# Side-chain swaps in a minibinder against CorA

The surface covered by the binder is largely helical, with an adjoining loop region, and it mixes aromatic and aliphatic side chains with polar and charged ones. It belongs to the magnesium and cobalt transport protein CorA from Bacteroidota, and the sequence used may represent a single domain.

Target sequence: MKRPEIHKNSKVKAMNKGKLDWIIDQYLLEKIDESTFCNEYHNLFVNEMDVSTFTDIEYVIFSNLSDISQRFTEYKEDFKLWKGFVTAEELKQKVVETKARLKEQK

Starting minibinder, 77 residues: MRSIEEVSRRARLLFKFARYLLFIIDRDPEKAAKWIVELMELASKVYSELPEEVKEVIDELIERIIKKYREVRERRR

Here is the predicted structure of the unmutated complex.
Amino acid sequence: MKRPEIHKNSKVKAMNKGKLDWIIDQYLLEKIDESTFCNEYHNLFVNEMDVSTFTDIEYVIFSNLSDISQRFTEYKEDFKLWKGFVTAEELKQKVVETKARLKEQK
Amino acid sequence: MRSIEEVSRRARLLFKFARYLLFIIDRDPEKAAKWIVELMELASKVYSELPEEVKEVIDELIERIIKKYREVRERRR
């Protein structure tokens, strides 16, 4: 159903860093929850972006958030398995920090 | 004491980390080295509980990760 422009998806993948900024805003505006944010951010950053178009500083900023979003768990018992998981509070703090750094990069 | 749902969720965590690791190896091998250690730590906690079919898939993913990491290391010194 969702294949109107498979070829456009490839072109969008090469061009649009604004989708990462948009999904960050959706989370900060509380339009999506932590799990939705982390899954969508992962998909955008890993599968849809051509990261070769980022400046070095943009890559560091978005990659650091990706590293944190991959560690997010909604299940408190997961911390017994591995102490590297992050809570929703830690995720939000990192997203706020990321937004601030992106604004500095005008 | 673990349910099938909990075992499945833990397997999905391993797959999620493995896929992310395969993504970052080419782009950030220093970060990848740290994530390999973290993936192995998580695997050591959950691997024995996994069904044999899932263990086989995890083994193949880990081997792909190690092979890819070595190839990248050789290109970057």

All structures and binding outcomes here were predicted by computer, and none was measured. Each mutant carried one or two swaps in the binder and was compared with the parent, the best design at that point.

## Helix 1 and the edges of the site

The first swap was Arg9Asp. Binder Arg9 had packed against target Tyr75 and formed a salt bridge with target Asp78. Predicted binding was weaker, and the mutant could not be placed reliably. An aspartate here would probably be repelled by the target's Glu77 and Asp78.

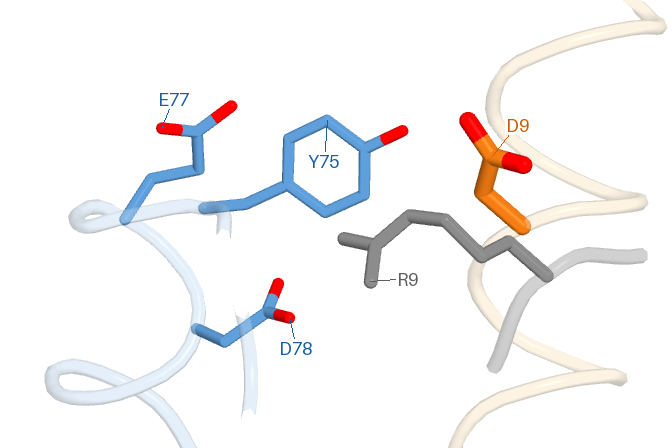
Arg9Asp beside target Tyr75, Glu77 and Asp78, with the old side chain in gray, the new one in orange and target residues in blue. Dashes in these pictures mark polar contacts in a single prediction; a bond that most other predictions lack is treated as absent in the text.

Phe23Tyr added a hydroxyl to a ring that rested on target Phe45 and Val46. It was predicted to impair binding and gave no dependable pose. This greasy patch may offer the hydroxyl neither room nor a hydrogen-bond partner.

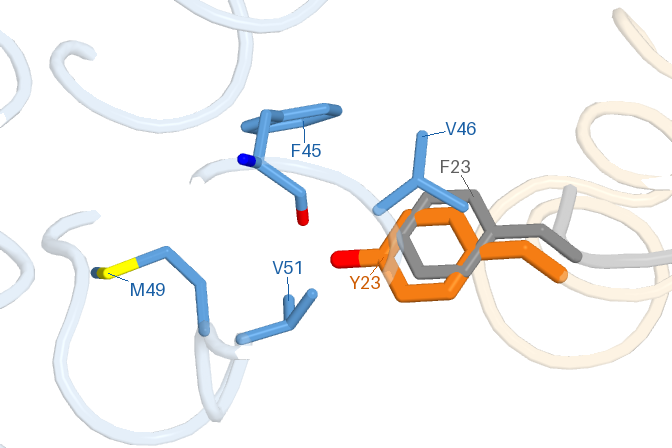
Phe23Tyr with target Phe45, Val46, Met49 and Val51.

Arg9Lys kept a positive charge at the position that met target Tyr75 and Asp78. The mutant was a poorer predicted binder, with an uncertain placement. Charge alone seemed insufficient, perhaps because lysine lacks the reach and the flat guanidinium group of arginine.

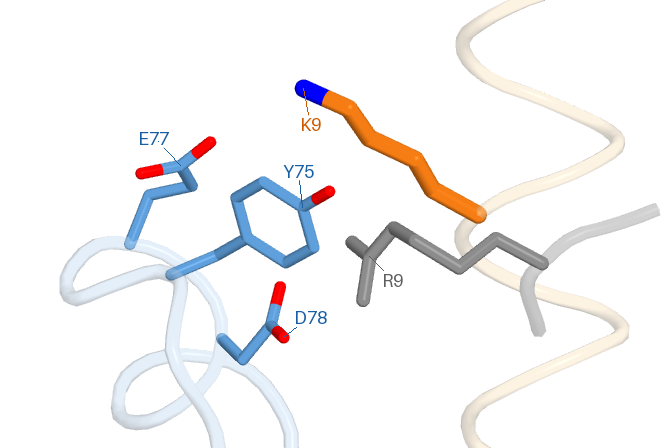
Arg9Lys near target Tyr75, Glu77 and Asp78.

Lys16Tyr/Arg27Asn replaced a lysine that packed on target Gln70 and hydrogen-bonded to its backbone, along with an arginine that lay against target Val51. The pair was predicted to be neutral, and the parent was kept. Tyr16 touched target Asn39, while Asn27 met target Val51 and Tyr59. Binder Phe23 and Leu42 gained packing, but binder Trp35 lost its hydrogen bond to target Asp67 and its contact with Gln70, so gains and losses may have cancelled.

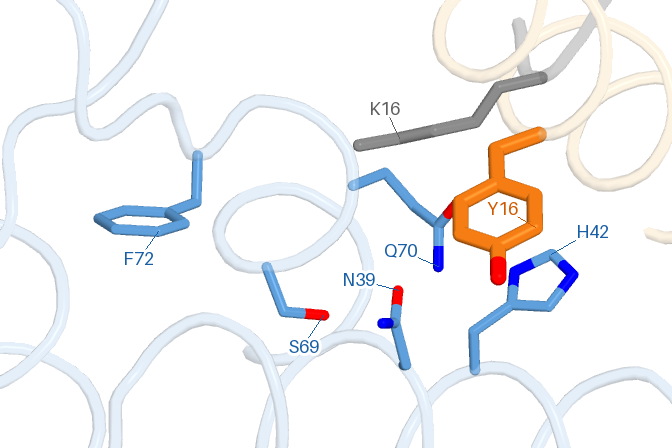
Lys16Tyr among target Asn39, His42, Ser69, Gln70 and Phe72.

## Polar and aromatic contacts on both helices

Lys31Gln/Glu38Pro altered helix 2, where Lys31 had hydrogen-bonded to target Ser63 and packed on Asp67, and Glu38 had paired with target Arg71 and leaned on Trp82. Predicted affinity fell, and the binding mode was unresolved. Both charges were gone and proline tends to disrupt a helix, so either swap could have been responsible.

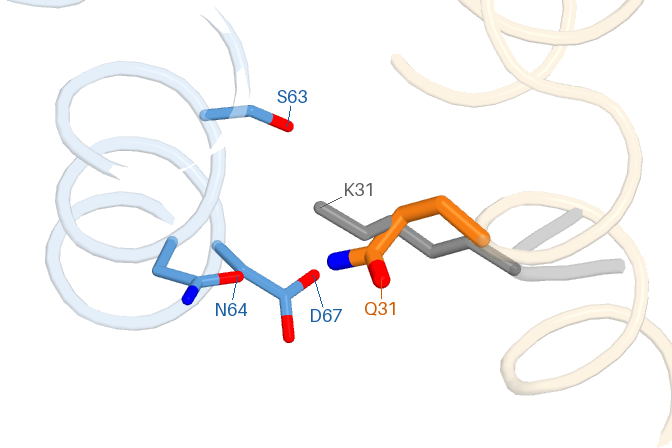
Lys31Gln, laid onto the parent's pose, with target Ser63, Asn64 and Asp67.

Arg9Met/Glu38Gly replaced the binder residues that formed salt bridges with target Asp78 and Arg71. It was predicted to be strongly deleterious, and no trustworthy complex emerged. Losing both ion pairs was a plausible cause, and glycine may also have loosened helix 2.

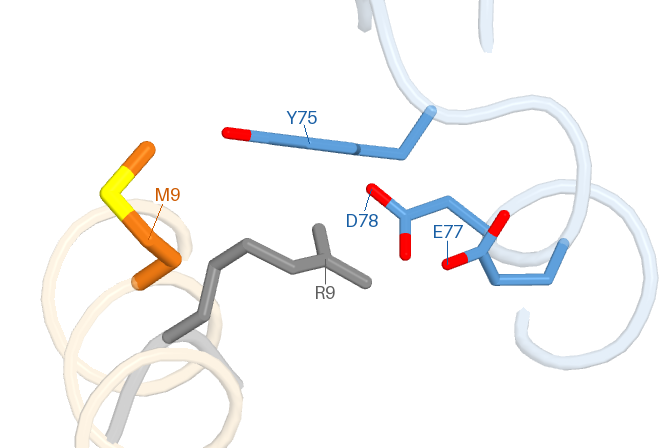
Arg9Met with target Tyr75, Glu77 and Asp78.

In Arg10Gln/Phe17Tyr, the original arginine had touched target Leu81 and the phenylalanine had packed on target Trp82 and Phe85. Predicted binding was much weaker, with no settled pose. A hydroxyl forced into this aromatic cluster could be costly, although its effect was not separated from that of Arg10Gln.

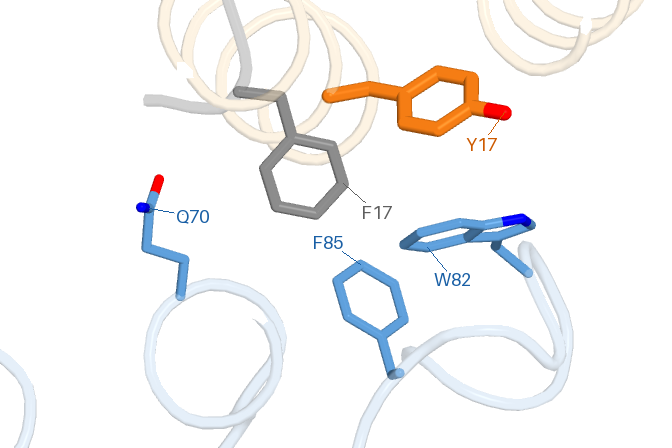
Phe17Tyr with target Gln70, Trp82 and Phe85.

Arg9Ile put a branched hydrocarbon in place of the arginine at target Tyr75 and Asp78. Predicted affinity dropped, and the pose was doubtful. Isoleucine cannot form a salt bridge, and the results at position 9 together suggested a need for both the charge and the shape of arginine.

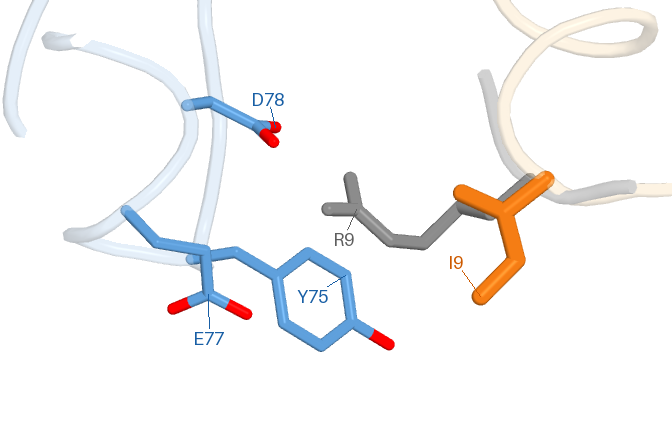
Arg9Ile, superposed on the parent's pose, near target Tyr75, Glu77 and Asp78.

## The target's Gln70 and its surroundings

Lys16Ser shortened the side chain that packed on target Gln70 and bonded to its backbone. This was predicted to be deleterious, and the mutant found no well-defined position. Serine was probably too short to reach the target at all.

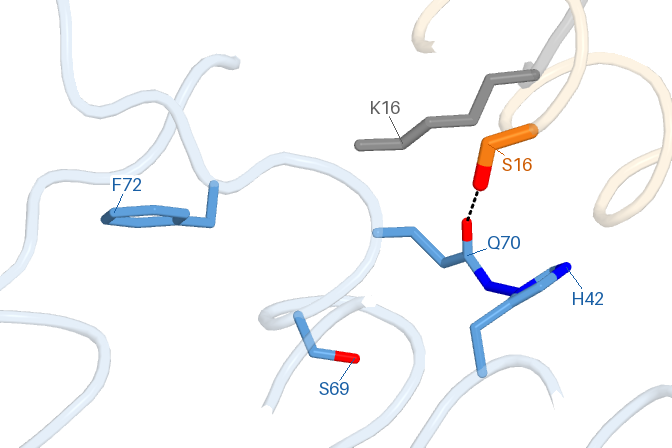
Lys16Ser with target His42, Ser69, Gln70 and Phe72.

Leu13Arg/Ile24Leu changed a leucine that packed on target Phe85 and an isoleucine with no consistent target contact. The mutant was a better predicted binder and became the parent. Arg13 still lay against Phe85 and also hydrogen-bonded to the backbone of target Gln70 and Phe72, while binder Lys16 let go of Gln70. Binder Tyr20 and Lys31 gained hydrogen bonds to target Ser66 and Asn64, respectively. Leu24 made no steady contact, so arginine's pairing of a greasy stem with a polar tip was the likelier explanation, though neither swap was tried alone.

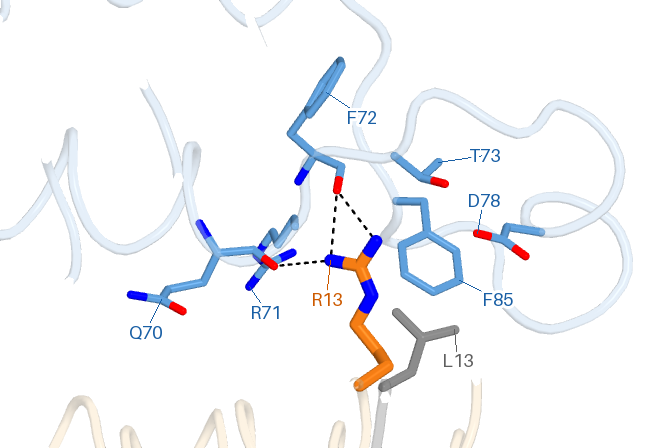
Leu13Arg with target Gln70, Arg71, Phe72, Thr73, Asp78 and Phe85.

Next came Tyr20Thr/Asp28Asn. Binder Tyr20 had packed on target Val46, Ser66 and Gln70 and hydrogen-bonded to Ser66 and Asp67, whereas Asp28 only grazed target Tyr59 and Ser63. Predicted affinity fell sharply, and the complex could not be modelled with confidence. Threonine could hardly span the same surface, which made loss of the ring the more probable cause.

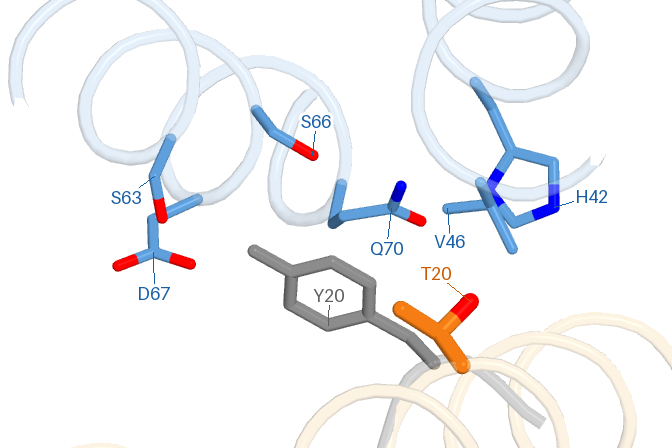
Tyr20Thr, overlaid on the parent's pose, with target His42, Val46, Ser63, Ser66, Asp67 and Gln70.

Arg19Ser/Glu38Asp shortened an arginine without a steady partner and a glutamate that, in this parent, only packed on target Trp82. The pair was predicted to improve binding greatly and was carried forward. Asp38 formed a salt bridge with target Arg71 while staying on Trp82, and Ser19 brushed target His42, Val46 and Asn47. Binder Tyr20, Phe23 and Leu42 gained packing on target Phe45, Val51 and Trp82, respectively. Smaller side chains may have let the helices seat more closely, but the share of each swap was unknown.

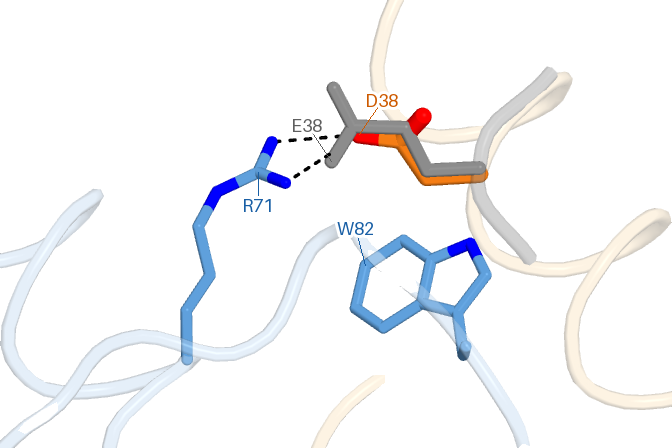
Glu38Asp with target Arg71 and Trp82.

Lys16Arg/Leu24Tyr enlarged a lysine that now rested on target His42 and a leucine that just reached target Tyr59. The mutant was a far poorer predicted binder. Arg16 hydrogen-bonded to target Asn39 and the backbone of Gln70 and Phe72, and Tyr24 packed on target Ser63. Binder Arg13 gave up those same backbone bonds and paired with target Asp78, while binder Tyr20 left target Phe45. The two arginines may have competed for one site, or the bulk of Tyr24 may have shifted the helix.

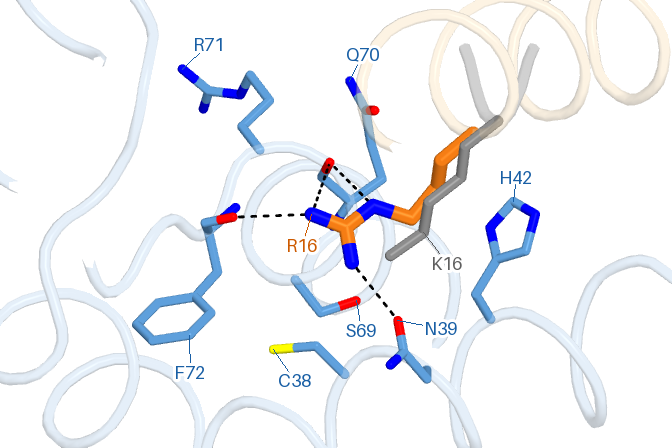
Lys16Arg with target Cys38, Asn39, His42, Ser69, Gln70, Arg71 and Phe72.

## Helix 2 near the target's Leu81

Lys45Leu replaced a binder lysine that lay against target Leu81. The swap was predicted to be beneficial, and this mutant became the parent. Leu45 packed on both Leu81 and target Trp82, and binder Tyr20 gained a hydrogen bond to the backbone of target Ser63. A nonpolar, helix-favoring side chain probably suited this hydrophobic patch better than a charged one.

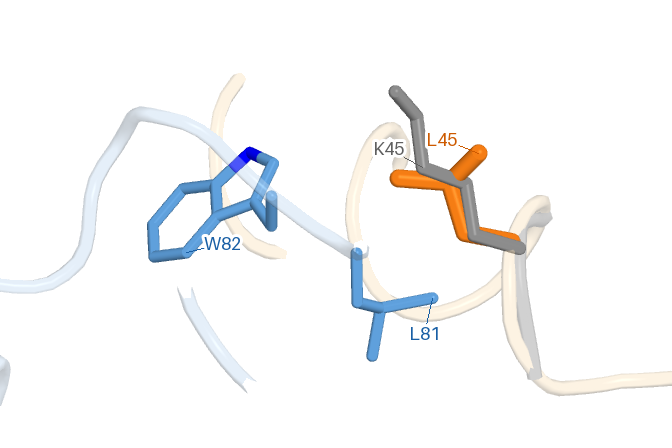
Lys45Leu with target Leu81 and Trp82.

One turn farther along, Glu49Met changed a residue with no lasting target contact. Predicted binding was essentially unchanged, so the swap was not kept. Met49 likewise stayed clear of the target, which probably explained the lack of effect. Binder Arg10 gained a salt bridge with target Asp78, and binder Leu42 lost its contact with target Leu81.

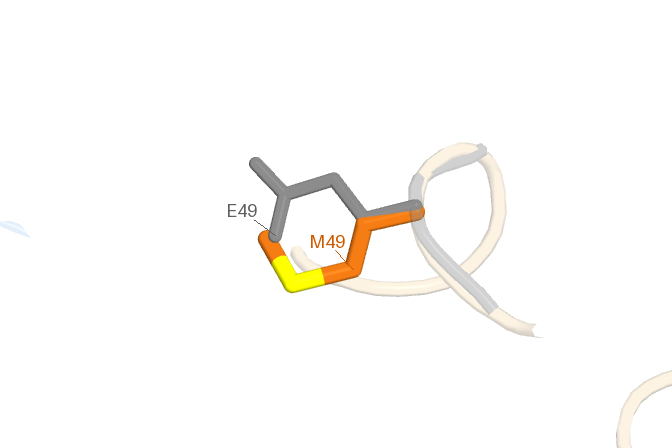
Glu49Met, with no target residue close enough to be drawn.

## Contacts with the target's His42, Val51 and Trp82

Arg12Lys/Lys16Tyr altered an arginine that made no stable contact and the lysine on target His42. Predicted affinity fell steeply. Lys12 skimmed target Asn39, and Tyr16 packed on Asn39 and His42. Binder Arg13 and Phe17 lost contacts with target Gln70, and binder Lys31 lost its bond to the target Ser63 backbone. A new salt bridge from binder Arg10 to target Asp78 apparently did not compensate.

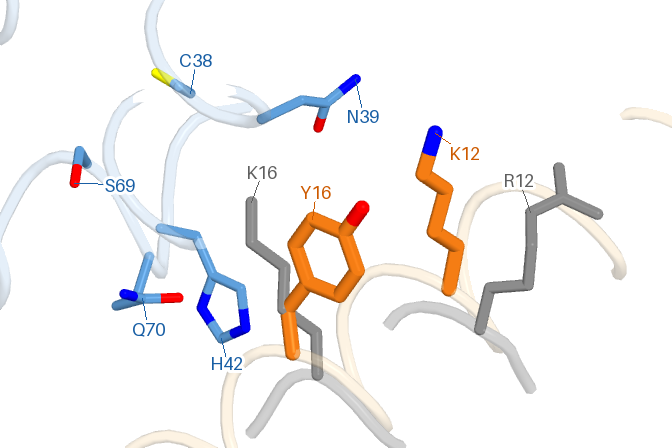
Arg12Lys/Lys16Tyr with target Cys38, Asn39, His42, Ser69 and Gln70.

Lys16Tyr was also made alone, again replacing the lysine on target His42. It was predicted to impair binding severely, so Arg12Lys was not needed for a large loss. The ring met target Asn39 and His42, and binder Phe17 lost its packing on target Gln70, a modest change that did not fully explain the result. Tyr16 had been tolerated in the starting design alongside Arg27Asn, so its cost seemed to depend on the rest of the binder.

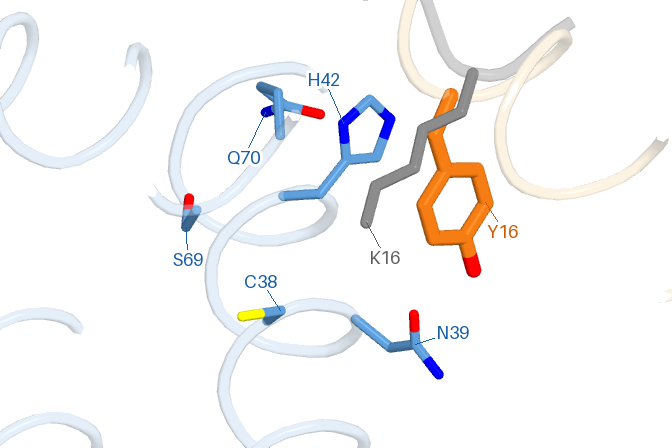
Lys16Tyr near target Cys38, Asn39, His42, Ser69 and Gln70.

Lys16Tyr/Glu49Met combined the same swap at target His42 with replacement of the noncontacting glutamate. Predicted binding was again far weaker. Tyr16 lay on target Asn39 and His42, Met49 found no partner, and contacts elsewhere shifted as in Arg12Lys/Lys16Tyr. The single mutants pointed to the tyrosine as the cause.

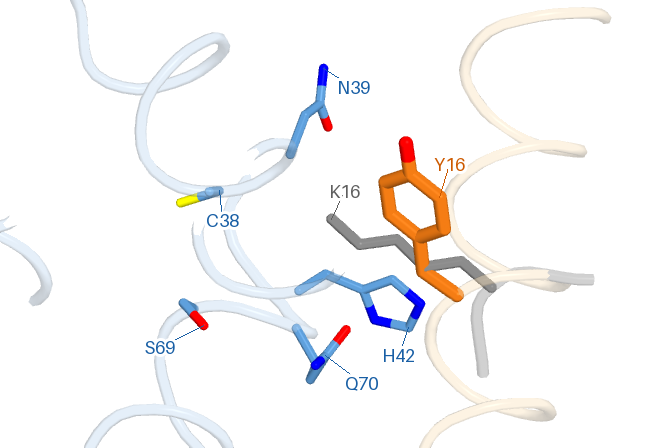
Lys16Tyr in the double mutant, with target Cys38, Asn39, His42, Ser69 and Gln70.

Arg27Phe/Leu42Arg replaced the arginine on target Val51 and a leucine nestled against target Leu81, Trp82 and Phe85. The combination was predicted to be highly deleterious. Phe27 stayed on Val51, but Arg42 no longer touched Leu81. Despite some new polar contacts, binder Phe17 left target Trp82, and binder Arg13 and Tyr20 lost bonds to the target backbone. Placing a charge in the hydrophobic cluster was the likely problem, although Arg27Phe may have contributed.

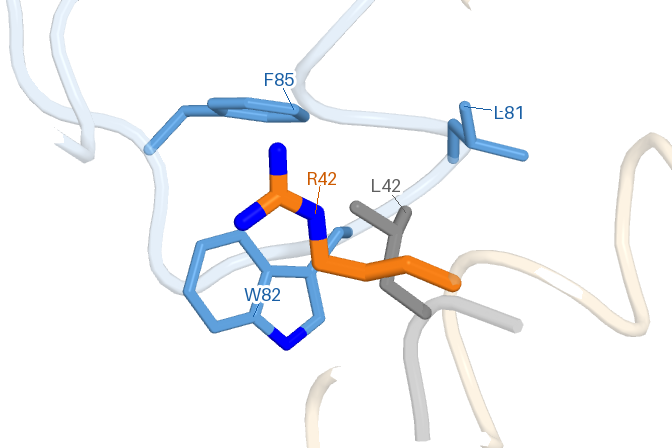
Leu42Arg with target Leu81, Trp82 and Phe85.

## The complete interface

The best design was Leu13Arg/Arg19Ser/Ile24Leu/Glu38Asp/Lys45Leu. It was a far better predicted binder than the starting design, and its interface was modelled with confidence.

Final sequence: MRSIEEVSRRARRLFKFASYLLFLIDRDPEKAAKWIVDLMELASLVYSELPEEVKEVIDELIERIIKKYREVRERRR

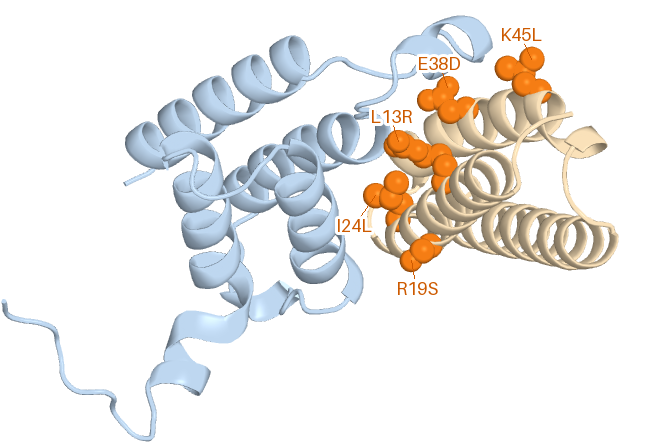
The final complex, with the target in pale blue, the binder in pale orange and side chains that differ from the start as orange spheres.

The predictions favored nonpolar cover for two target patches. The patch formed by Leu81, Trp82 and Phe85 was met by binder Phe17, Leu42, Leu45 and Val46, and the patch at Phe45 and Val46 by binder Phe23 and Tyr20. That tyrosine also hydrogen-bonded to target Ser63 and Asp67, beside binder Lys31 and Trp35.

Around these patches, the favored binder had Arg9 facing target Glu77 and Asp78, Arg13 reaching the backbone of target Gln70 and Phe72, and a short acid at position 38 opposite target Arg71. It kept a flexible lysine at 16 and had a small residue at 19, while position 49 appeared to matter little.

The predictions argued against replacing binder Arg9, adding a hydroxyl to Phe23, or placing tyrosine at 16 in the later designs. On the weaker evidence of paired swaps, they also disfavored a hydroxyl at 17, a small residue at 20, proline or glycine at 38, a charge at 42, and a second arginine at 16 beside Arg13.